Substitutions in a minibinder against a tail terminator

The target is the tail terminator from unclassified Caudoviricetes.

Target sequence: MLLQDSEALYVQEIRRALADATPVATKAPTGNVPQYVRISRVGGPADYPFLDRPMLTIECWADNDAAAERLGARVRAIVWAMDGRRIGDALVSGTQETGGLTYFGDPDTPDYHRYQFTIRASIRWRSTP

Starting binder sequence: SVTEAELMDALNQAVDALFEYRGMDDEDASDKIVEYYEKWKAEGLSAAEIVAELEKLIEEIKQ

Structure prediction before any mutation:
Amino acid sequence: MLLQDSEALYVQEIRRALADATPVATKAPTGNVPQYVRISRVGGPADYPFLDRPMLTIECWADNDAAAERLGARVRAIVWAMDGRRIGDALVSGTQETGGLTYFGDPDTPDYHRYQFTIRASIRWRSTP
Amino acid sequence: SVTEAELMDALNQAVDALFEYRGMDDEDASDKIVEYYEKWKAEGLSAAEIVAELEKLIEEIKQ
């Protein structure tokens, strides 16, 4: 209960809000899919039982550039819609976009296109009765 | 003894008190409570002692 998983929070809410079977996880899927979202915690120490300030990178991958950009824009909107809301035991009390939605090429995956953005979130965790 | 859930509840109540009674937005109130929490941890207070300090602080905030 002291360590609550900010990656899981964003994975679960993005998956729910997309509502279209797009894989959303902390790892790339093992099979071929037309698109997917990967969330990674890349910083922000978790020093407090009630408050977490993670830095998260959100990668949006698709099999063409336009699809990756559309997925990225949609996921970004979902993330911003979380700001100021309580989702289960989490209150997302602040969101700062530290890296804007940007195309990233990857020579190791030439058949996939990636748009990604980076946030710093403030999350207040509650223990619910 | 004080459970982790009881400590989290006390911390959250103190943040809520700053918002409700002192008009601080949530991030500013959270920062302030983190300052108190870090001070008490550095002083070697137990979780039970920190909960007691939070209860005193909440009373002061509500005056």

All structures and binding outcomes here are computed predictions, and none has been measured.

Step 1. Would one expect weaker predicted binding than the starting design's after changing binder leucine 11 to tryptophan and aspartate 16 to glutamine?

Result: Yes, far weaker binding is predicted, so the starting design stays. Its Leu11 rests against target Pro49 and Phe50, and its Asp16 forms a salt bridge with target Arg124. The variant cannot be placed reliably on the target. Crowding by tryptophan or loss of the negative charge could be responsible.

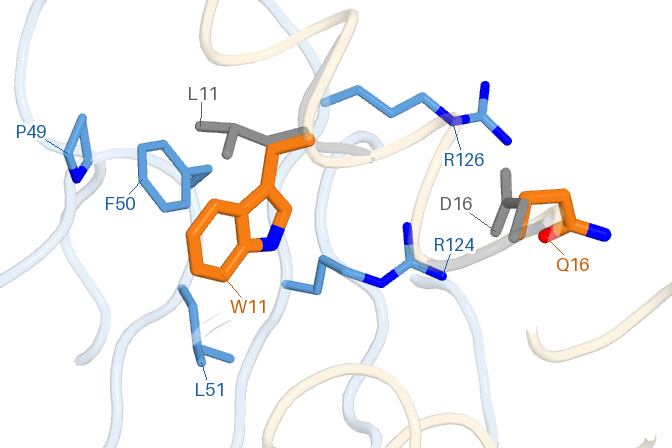
Leucine 11 to tryptophan and aspartate 16 to glutamine, with old side chains gray, new ones orange, and target residues including Pro49, Phe50 and Arg124 blue. Only one of the repeated predictions is pictured each time, with dashes for its possible hydrogen bonds; a bond that most other predictions lack is treated as absent in the text.

Step 2. Does changing valine 15 to alanine render the binder less effective?

Result: No, it is predicted to be about equally effective, and the substitution is not kept. Valine touches target Phe50 and Arg124, while alanine reaches only Arg124. New contacts may compensate, including a backbone hydrogen bond between binder Glu27 and target Ser93.

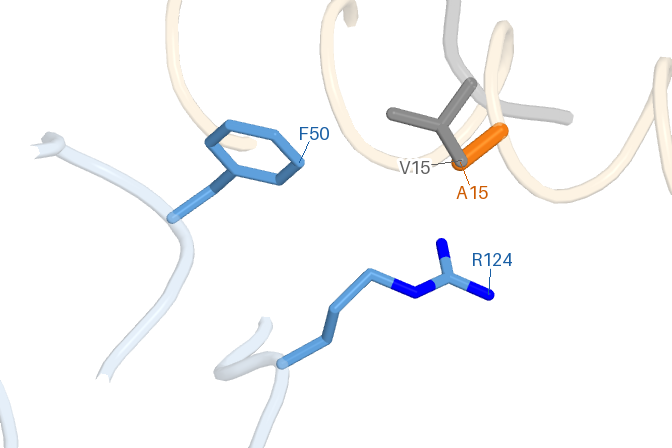
Valine 15 to alanine, with target Phe50 and Arg124.

Step 3. If binder glutamate 4 were changed to aspartate, would you expect a stronger or weaker binder?

Result: Neither; predicted binding is comparable, and Glu4 stays. Glutamate has no consistent partner here, whereas aspartate touches target Met1 and hydrogen-bonds to its backbone. A contact with a possibly mobile chain end may be worth little.

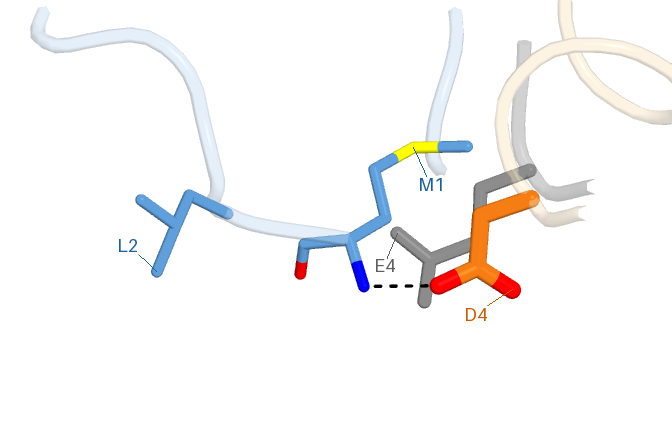
Glutamate 4 to aspartate, with target Met1 and Leu2.

Step 4. Would changing binder leucine 11 to aspartate and glutamate 38 to isoleucine help or hurt the interaction?

Result: It is predicted to hurt greatly, and both substitutions are dropped. No dependable bound arrangement emerges. Aspartate would put a charge against the nonpolar target Pro49 and Phe50, and isoleucine cannot make Glu38's hydrogen bond to target Tyr48. Either could explain the loss.

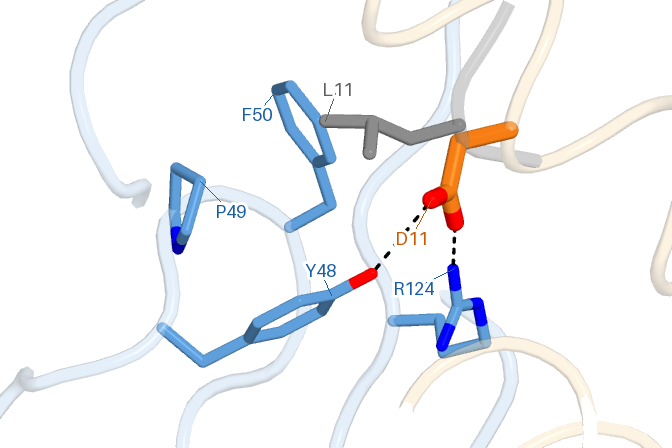
Leucine 11 to aspartate, with target Tyr48, Pro49 and Phe50.

Step 5. True or false: changing leucine 11 to glutamine and glutamate 38 to aspartate would boost the binder's predicted affinity.

Result: True, predicted affinity goes up, and this becomes the best design so far. Binder Gln11 keeps leucine's contact with target Phe50 but loses Pro49. Binder Asp38, like the longer glutamate, lies against target Tyr48 and hydrogen-bonds to it. Other packing contacts come and go, so the contacts do not clearly explain the gain, and neither substitution can be credited alone.

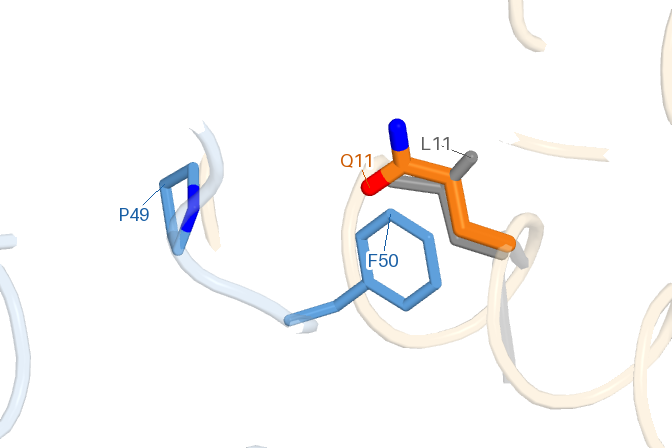
Leucine 11 to glutamine, with target Pro49 and Phe50.

Step 6. Would one expect weaker predicted binding than that of the best design so far after changing binder asparagine 12 to glutamine?

Result: Yes, much weaker binding is predicted, and Asn12 stays. Asparagine touches target Phe50 and hydrogen-bonds to target Arg124 and the backbone of Trp125. With glutamine, the binder's placement becomes uncertain. Both carry an amide, but glutamine is one carbon longer, which suggests that these bonds need an exact reach.

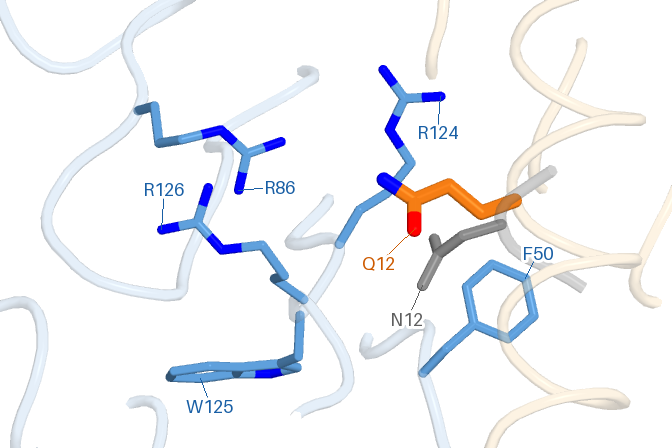
Asparagine 12 to glutamine, with target Phe50, Arg124 and Trp125.

Step 7. Does changing methionine 8 to glutamine render the binder less effective?

Result: Yes, it is predicted to be less effective, and the variant is set aside. Methionine nestles among target Met1, Pro49, Phe50 and Trp125. Glutamine gains a hydrogen bond to the Pro49 backbone but loses Met1 and Trp125. In this setting, one polar bond apparently does not repay the lost packing.

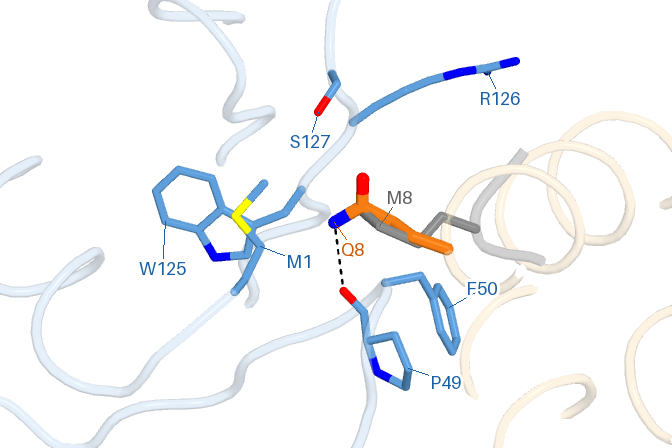
Methionine 8 to glutamine, with target Met1, Pro49, Phe50 and Trp125.

Step 8. If binder methionine 8 were changed to glutamine and glutamine 11 to leucine, would you expect a stronger or weaker binder?

Result: Stronger, by prediction, and both substitutions are carried forward. Binder Leu11 again covers target Pro49 as well as Phe50. Binder Gln8 now hydrogen-bonds to the backbones of target Pro49, Trp125 and Ser127, and touches Leu2 and Phe50. This variant differs from that of step 7 only at position 11, so leucine is the better companion for Gln8. It may seat the first helix where the amide can reach several backbone partners.

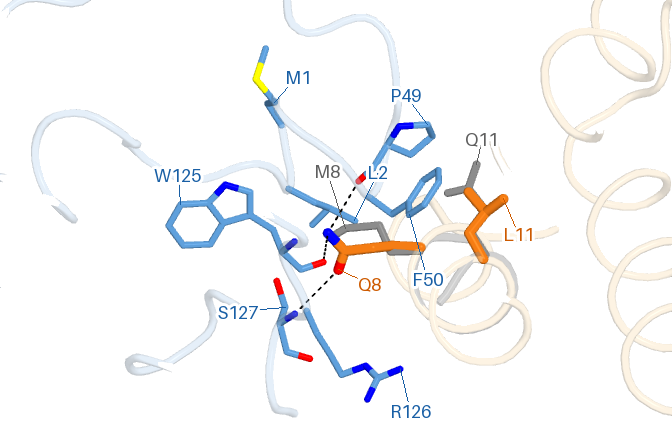
Methionine 8 to glutamine and glutamine 11 to leucine, with target Pro49, Phe50, Trp125 and Ser127.

Step 9. Would changing binder leucine 11 to methionine and asparagine 12 to aspartate help or hurt the interaction?

Result: It is predicted to hurt severely, and neither is kept. The modelled complex is too uncertain to show new contacts. Binder Asn12 had bonded to target Arg124 and the Trp125 backbone, and aspartate's side chain cannot donate a hydrogen bond. That is a plausible cause, though methionine may also disturb the packing on target Pro49 and Phe50.

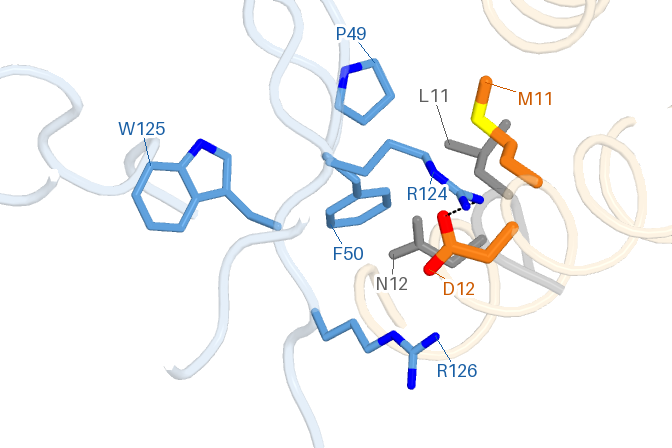
Asparagine 12 to aspartate and leucine 11 to methionine, with target Pro49, Phe50, Arg124 and Trp125.

Step 10. True or false: changing glutamine 8 to valine and aspartate 16 to glutamine would boost the binder's predicted affinity.

Result: False; predicted affinity goes down, and both are discarded. Valine touches target Pro49, Phe50 and Ser127 but cannot reproduce glutamine's hydrogen bonds to the target backbone. Binder Asp16 had salt bridges to target Arg124 and Arg126, whereas Gln16 only grazes Arg124. Both losses may contribute.

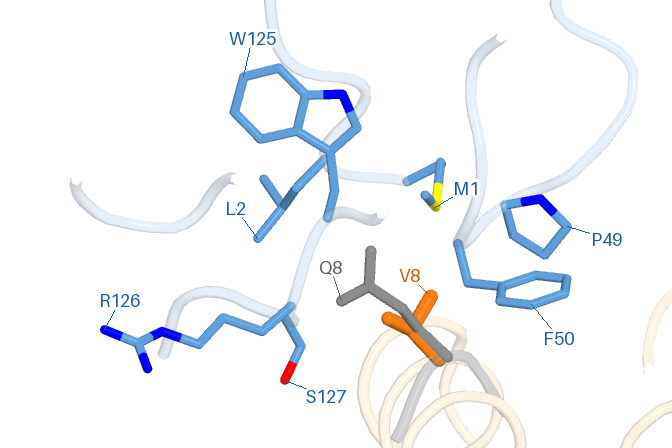
Glutamine 8 to valine, with target Pro49, Phe50, Trp125 and Ser127.

Step 11. Would one expect weaker predicted binding than that of the best design so far after changing binder glutamine 8 to arginine?

Result: Yes, weaker binding is predicted, so Gln8 stays. Arginine lies against target Pro49 and Phe50 but makes none of glutamine's bonds to the backbone. Although it can donate hydrogen bonds, its long, charged side chain probably fits this site poorly.

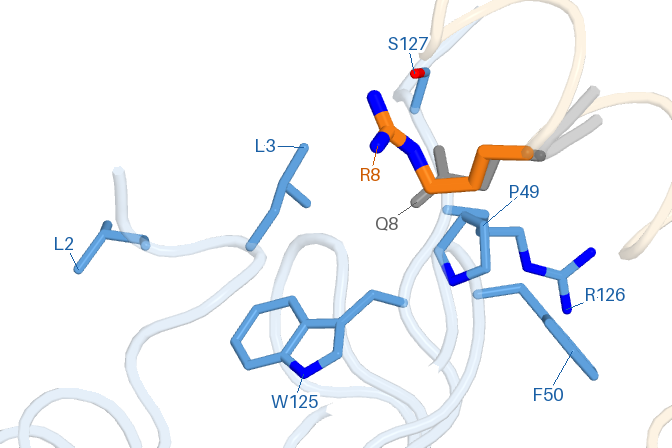
Glutamine 8 to arginine, with target Pro49, Phe50, Trp125 and Ser127.

Step 12. Does changing valine 34 to alanine render the binder less effective?

Result: No, it is predicted to be more effective, and Ala34 is kept. On the binder's second helix, valine touches target Tyr48 and Phe50, while alanine here touches only Tyr48. Binder Glu27 also loses its hydrogen bond to target Ser122. These losses do not explain the gain, though a smaller side chain might let the helix settle more comfortably beside the aromatic rings.

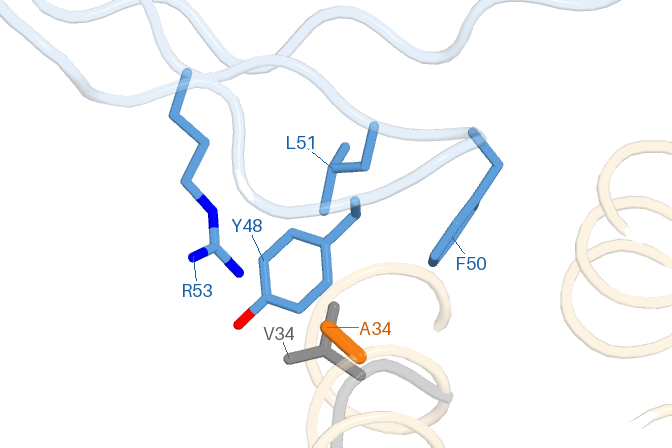
Valine 34 to alanine, with target Tyr48 and Phe50.

Step 13. If binder valine 15 were changed to alanine in the best design so far, would you expect a stronger or weaker binder?

Result: Stronger binding is predicted, and Ala15 is carried forward. Alanine keeps target Arg124 and gives up Phe50, which binder Asn12 now touches. Binder Glu27 gains a backbone-to-backbone hydrogen bond with target Ser93 and a contact with Gly94, suggesting a closer approach to that strand. The same substitution makes similar contacts in step 2 without a gain, so its value seems to depend on the surrounding sequence.

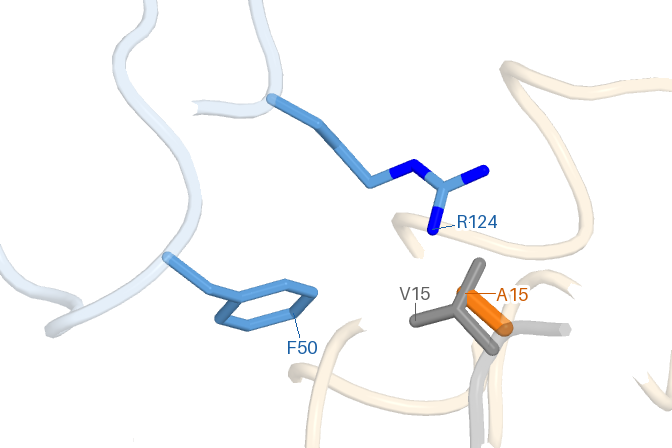
Valine 15 to alanine, with target Phe50 and Arg124.

Step 14. Would changing binder tyrosine 37 to methionine help or hurt the interaction?

Result: It is predicted to hurt greatly, and Tyr37 stays. Methionine still touches target Tyr48 and Pro49, but the binder shifts. Its Leu7 leaves target Pro49, and its Gln8 loses both the hydrogen bond to Pro49 and the contact with Phe50. The rigid tyrosine ring may brace the binder in a way that flexible methionine cannot.

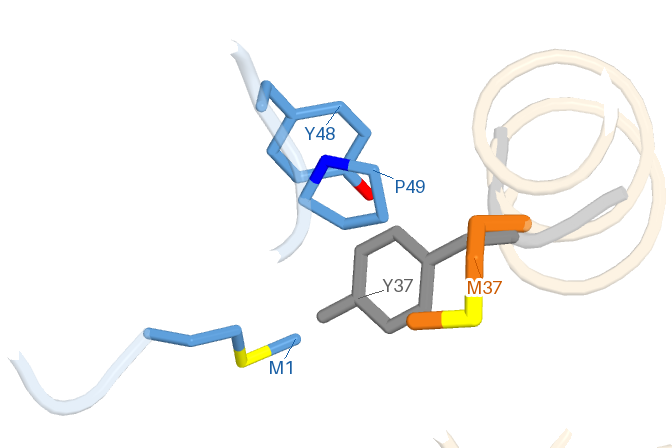
Tyrosine 37 to methionine, with the old binder laid onto the new pose beside target Met1, Tyr48 and Pro49.

Step 15. True or false: changing leucine 11 to methionine and aspartate 31 to leucine would boost the binder's predicted affinity.

Result: False; computed affinity goes down, and neither is kept. Methionine preserves the contacts with target Pro49 and Phe50. Binder Leu31 merely touches target Arg53, with which aspartate had formed a salt bridge, and binder Glu27 takes up that pairing. The replacement bridge may be less useful, but an effect of methionine cannot be excluded.

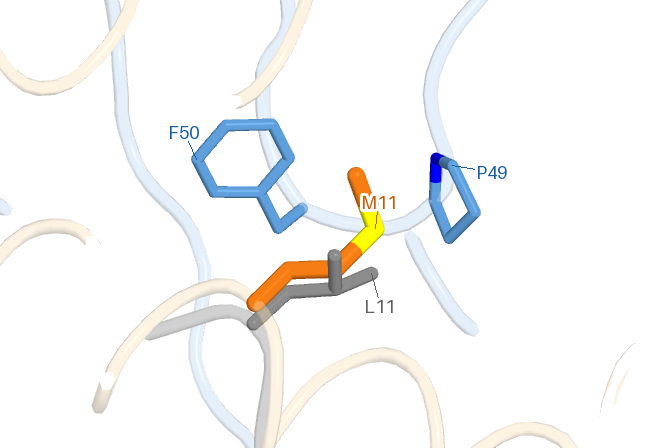
Leucine 11 to methionine, with target Pro49 and Phe50.

Step 16. Would one expect weaker predicted binding after changing only binder glutamine 8 to valine?

Result: Yes, weaker binding is predicted, and Gln8 remains. Valine contacts target Met1, Pro49, Phe50, Arg126 and Ser127, but glutamine's hydrogen bonds to the Leu2, Pro49 and Trp125 backbones disappear. With Leu11 in the binder, broad packing appears to be a poor exchange for these bonds.

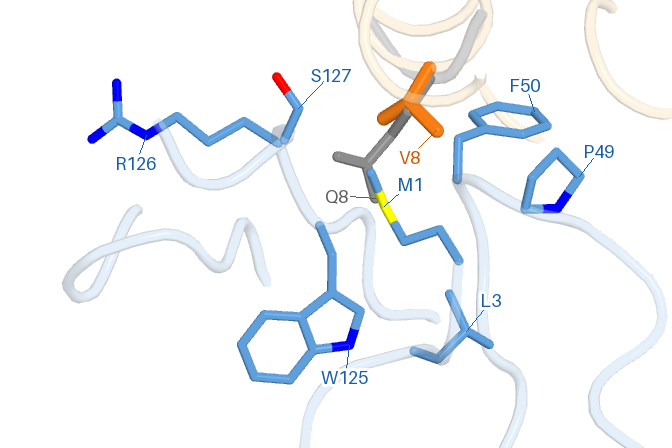
Glutamine 8 to valine, with target Met1, Pro49, Phe50, Trp125, Arg126 and Ser127.

Step 17. Does changing aspartate 16 to serine render the binder less effective?

Result: No, it is predicted to be about equally effective, and Asp16 is retained. Salt bridges to target Arg124 and Arg126 give way to a hydrogen bond with Arg124. Binder Gln8 gains hydrogen bonds to target Ser127, which may offset the lost charge.

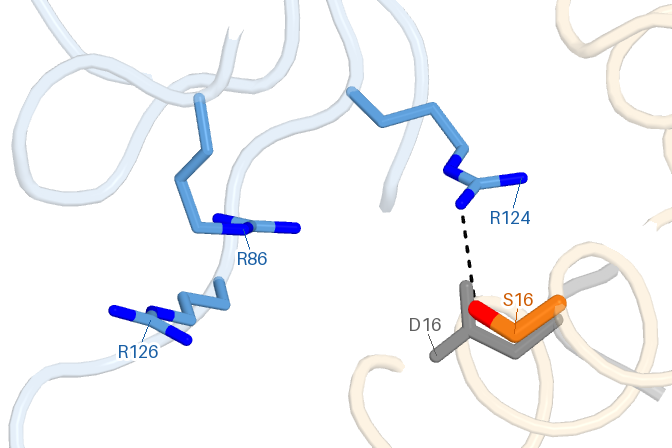
Aspartate 16 to serine, with target Arg86, Arg124 and Arg126.

The best design overall comes from step 13. It carries methionine 8 to glutamine, valine 15 to alanine, valine 34 to alanine and glutamate 38 to aspartate. It is predicted to bind far better than the starting design, with a confidently modelled interface.

Final binder sequence: SVTEAELQDALNQAADALFEYRGMDDEDASDKIAEYYDKWKAEGLSAAEIVAELEKLIEEIKQ

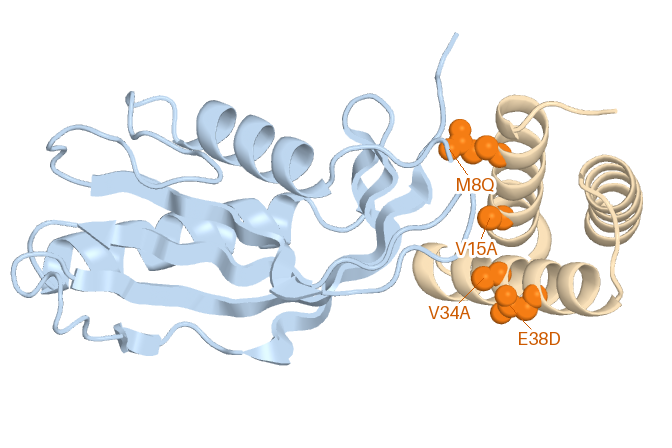
The whole final complex, with the target pale blue, the binder pale orange and side chains that differ from the start as orange spheres.

The predictions favor a binder that holds the target's Tyr48, Pro49 and Phe50 loop with two helices while hydrogen-bonding around target Arg124 and Trp125. On the binder's first helix, they favor amides at Gln8 and Asn12 to engage the target backbone, with nonpolar Leu11 alongside. Small alanines suit binder positions 15 and 34, though the benefit at 15 depends on context, and position 16 accepts aspartate or serine. On the second helix, the favored design sets aromatic Tyr37 against the target loop and pairs acidic Asp26, Asp31 and Asp38 with target Arg124, Arg53 and Tyr48, respectively, although none of these acids is tested alone.

The predictions argue against valine or arginine at binder position 8, glutamine at both 8 and 11, a longer amide at 12 and methionine at 37. Tryptophan, aspartate or methionine at 11, aspartate at 12, glutamine at 16, and nonpolar residues at 31 or 38 also merit caution, but their poor predicted outcomes come only from paired substitutions.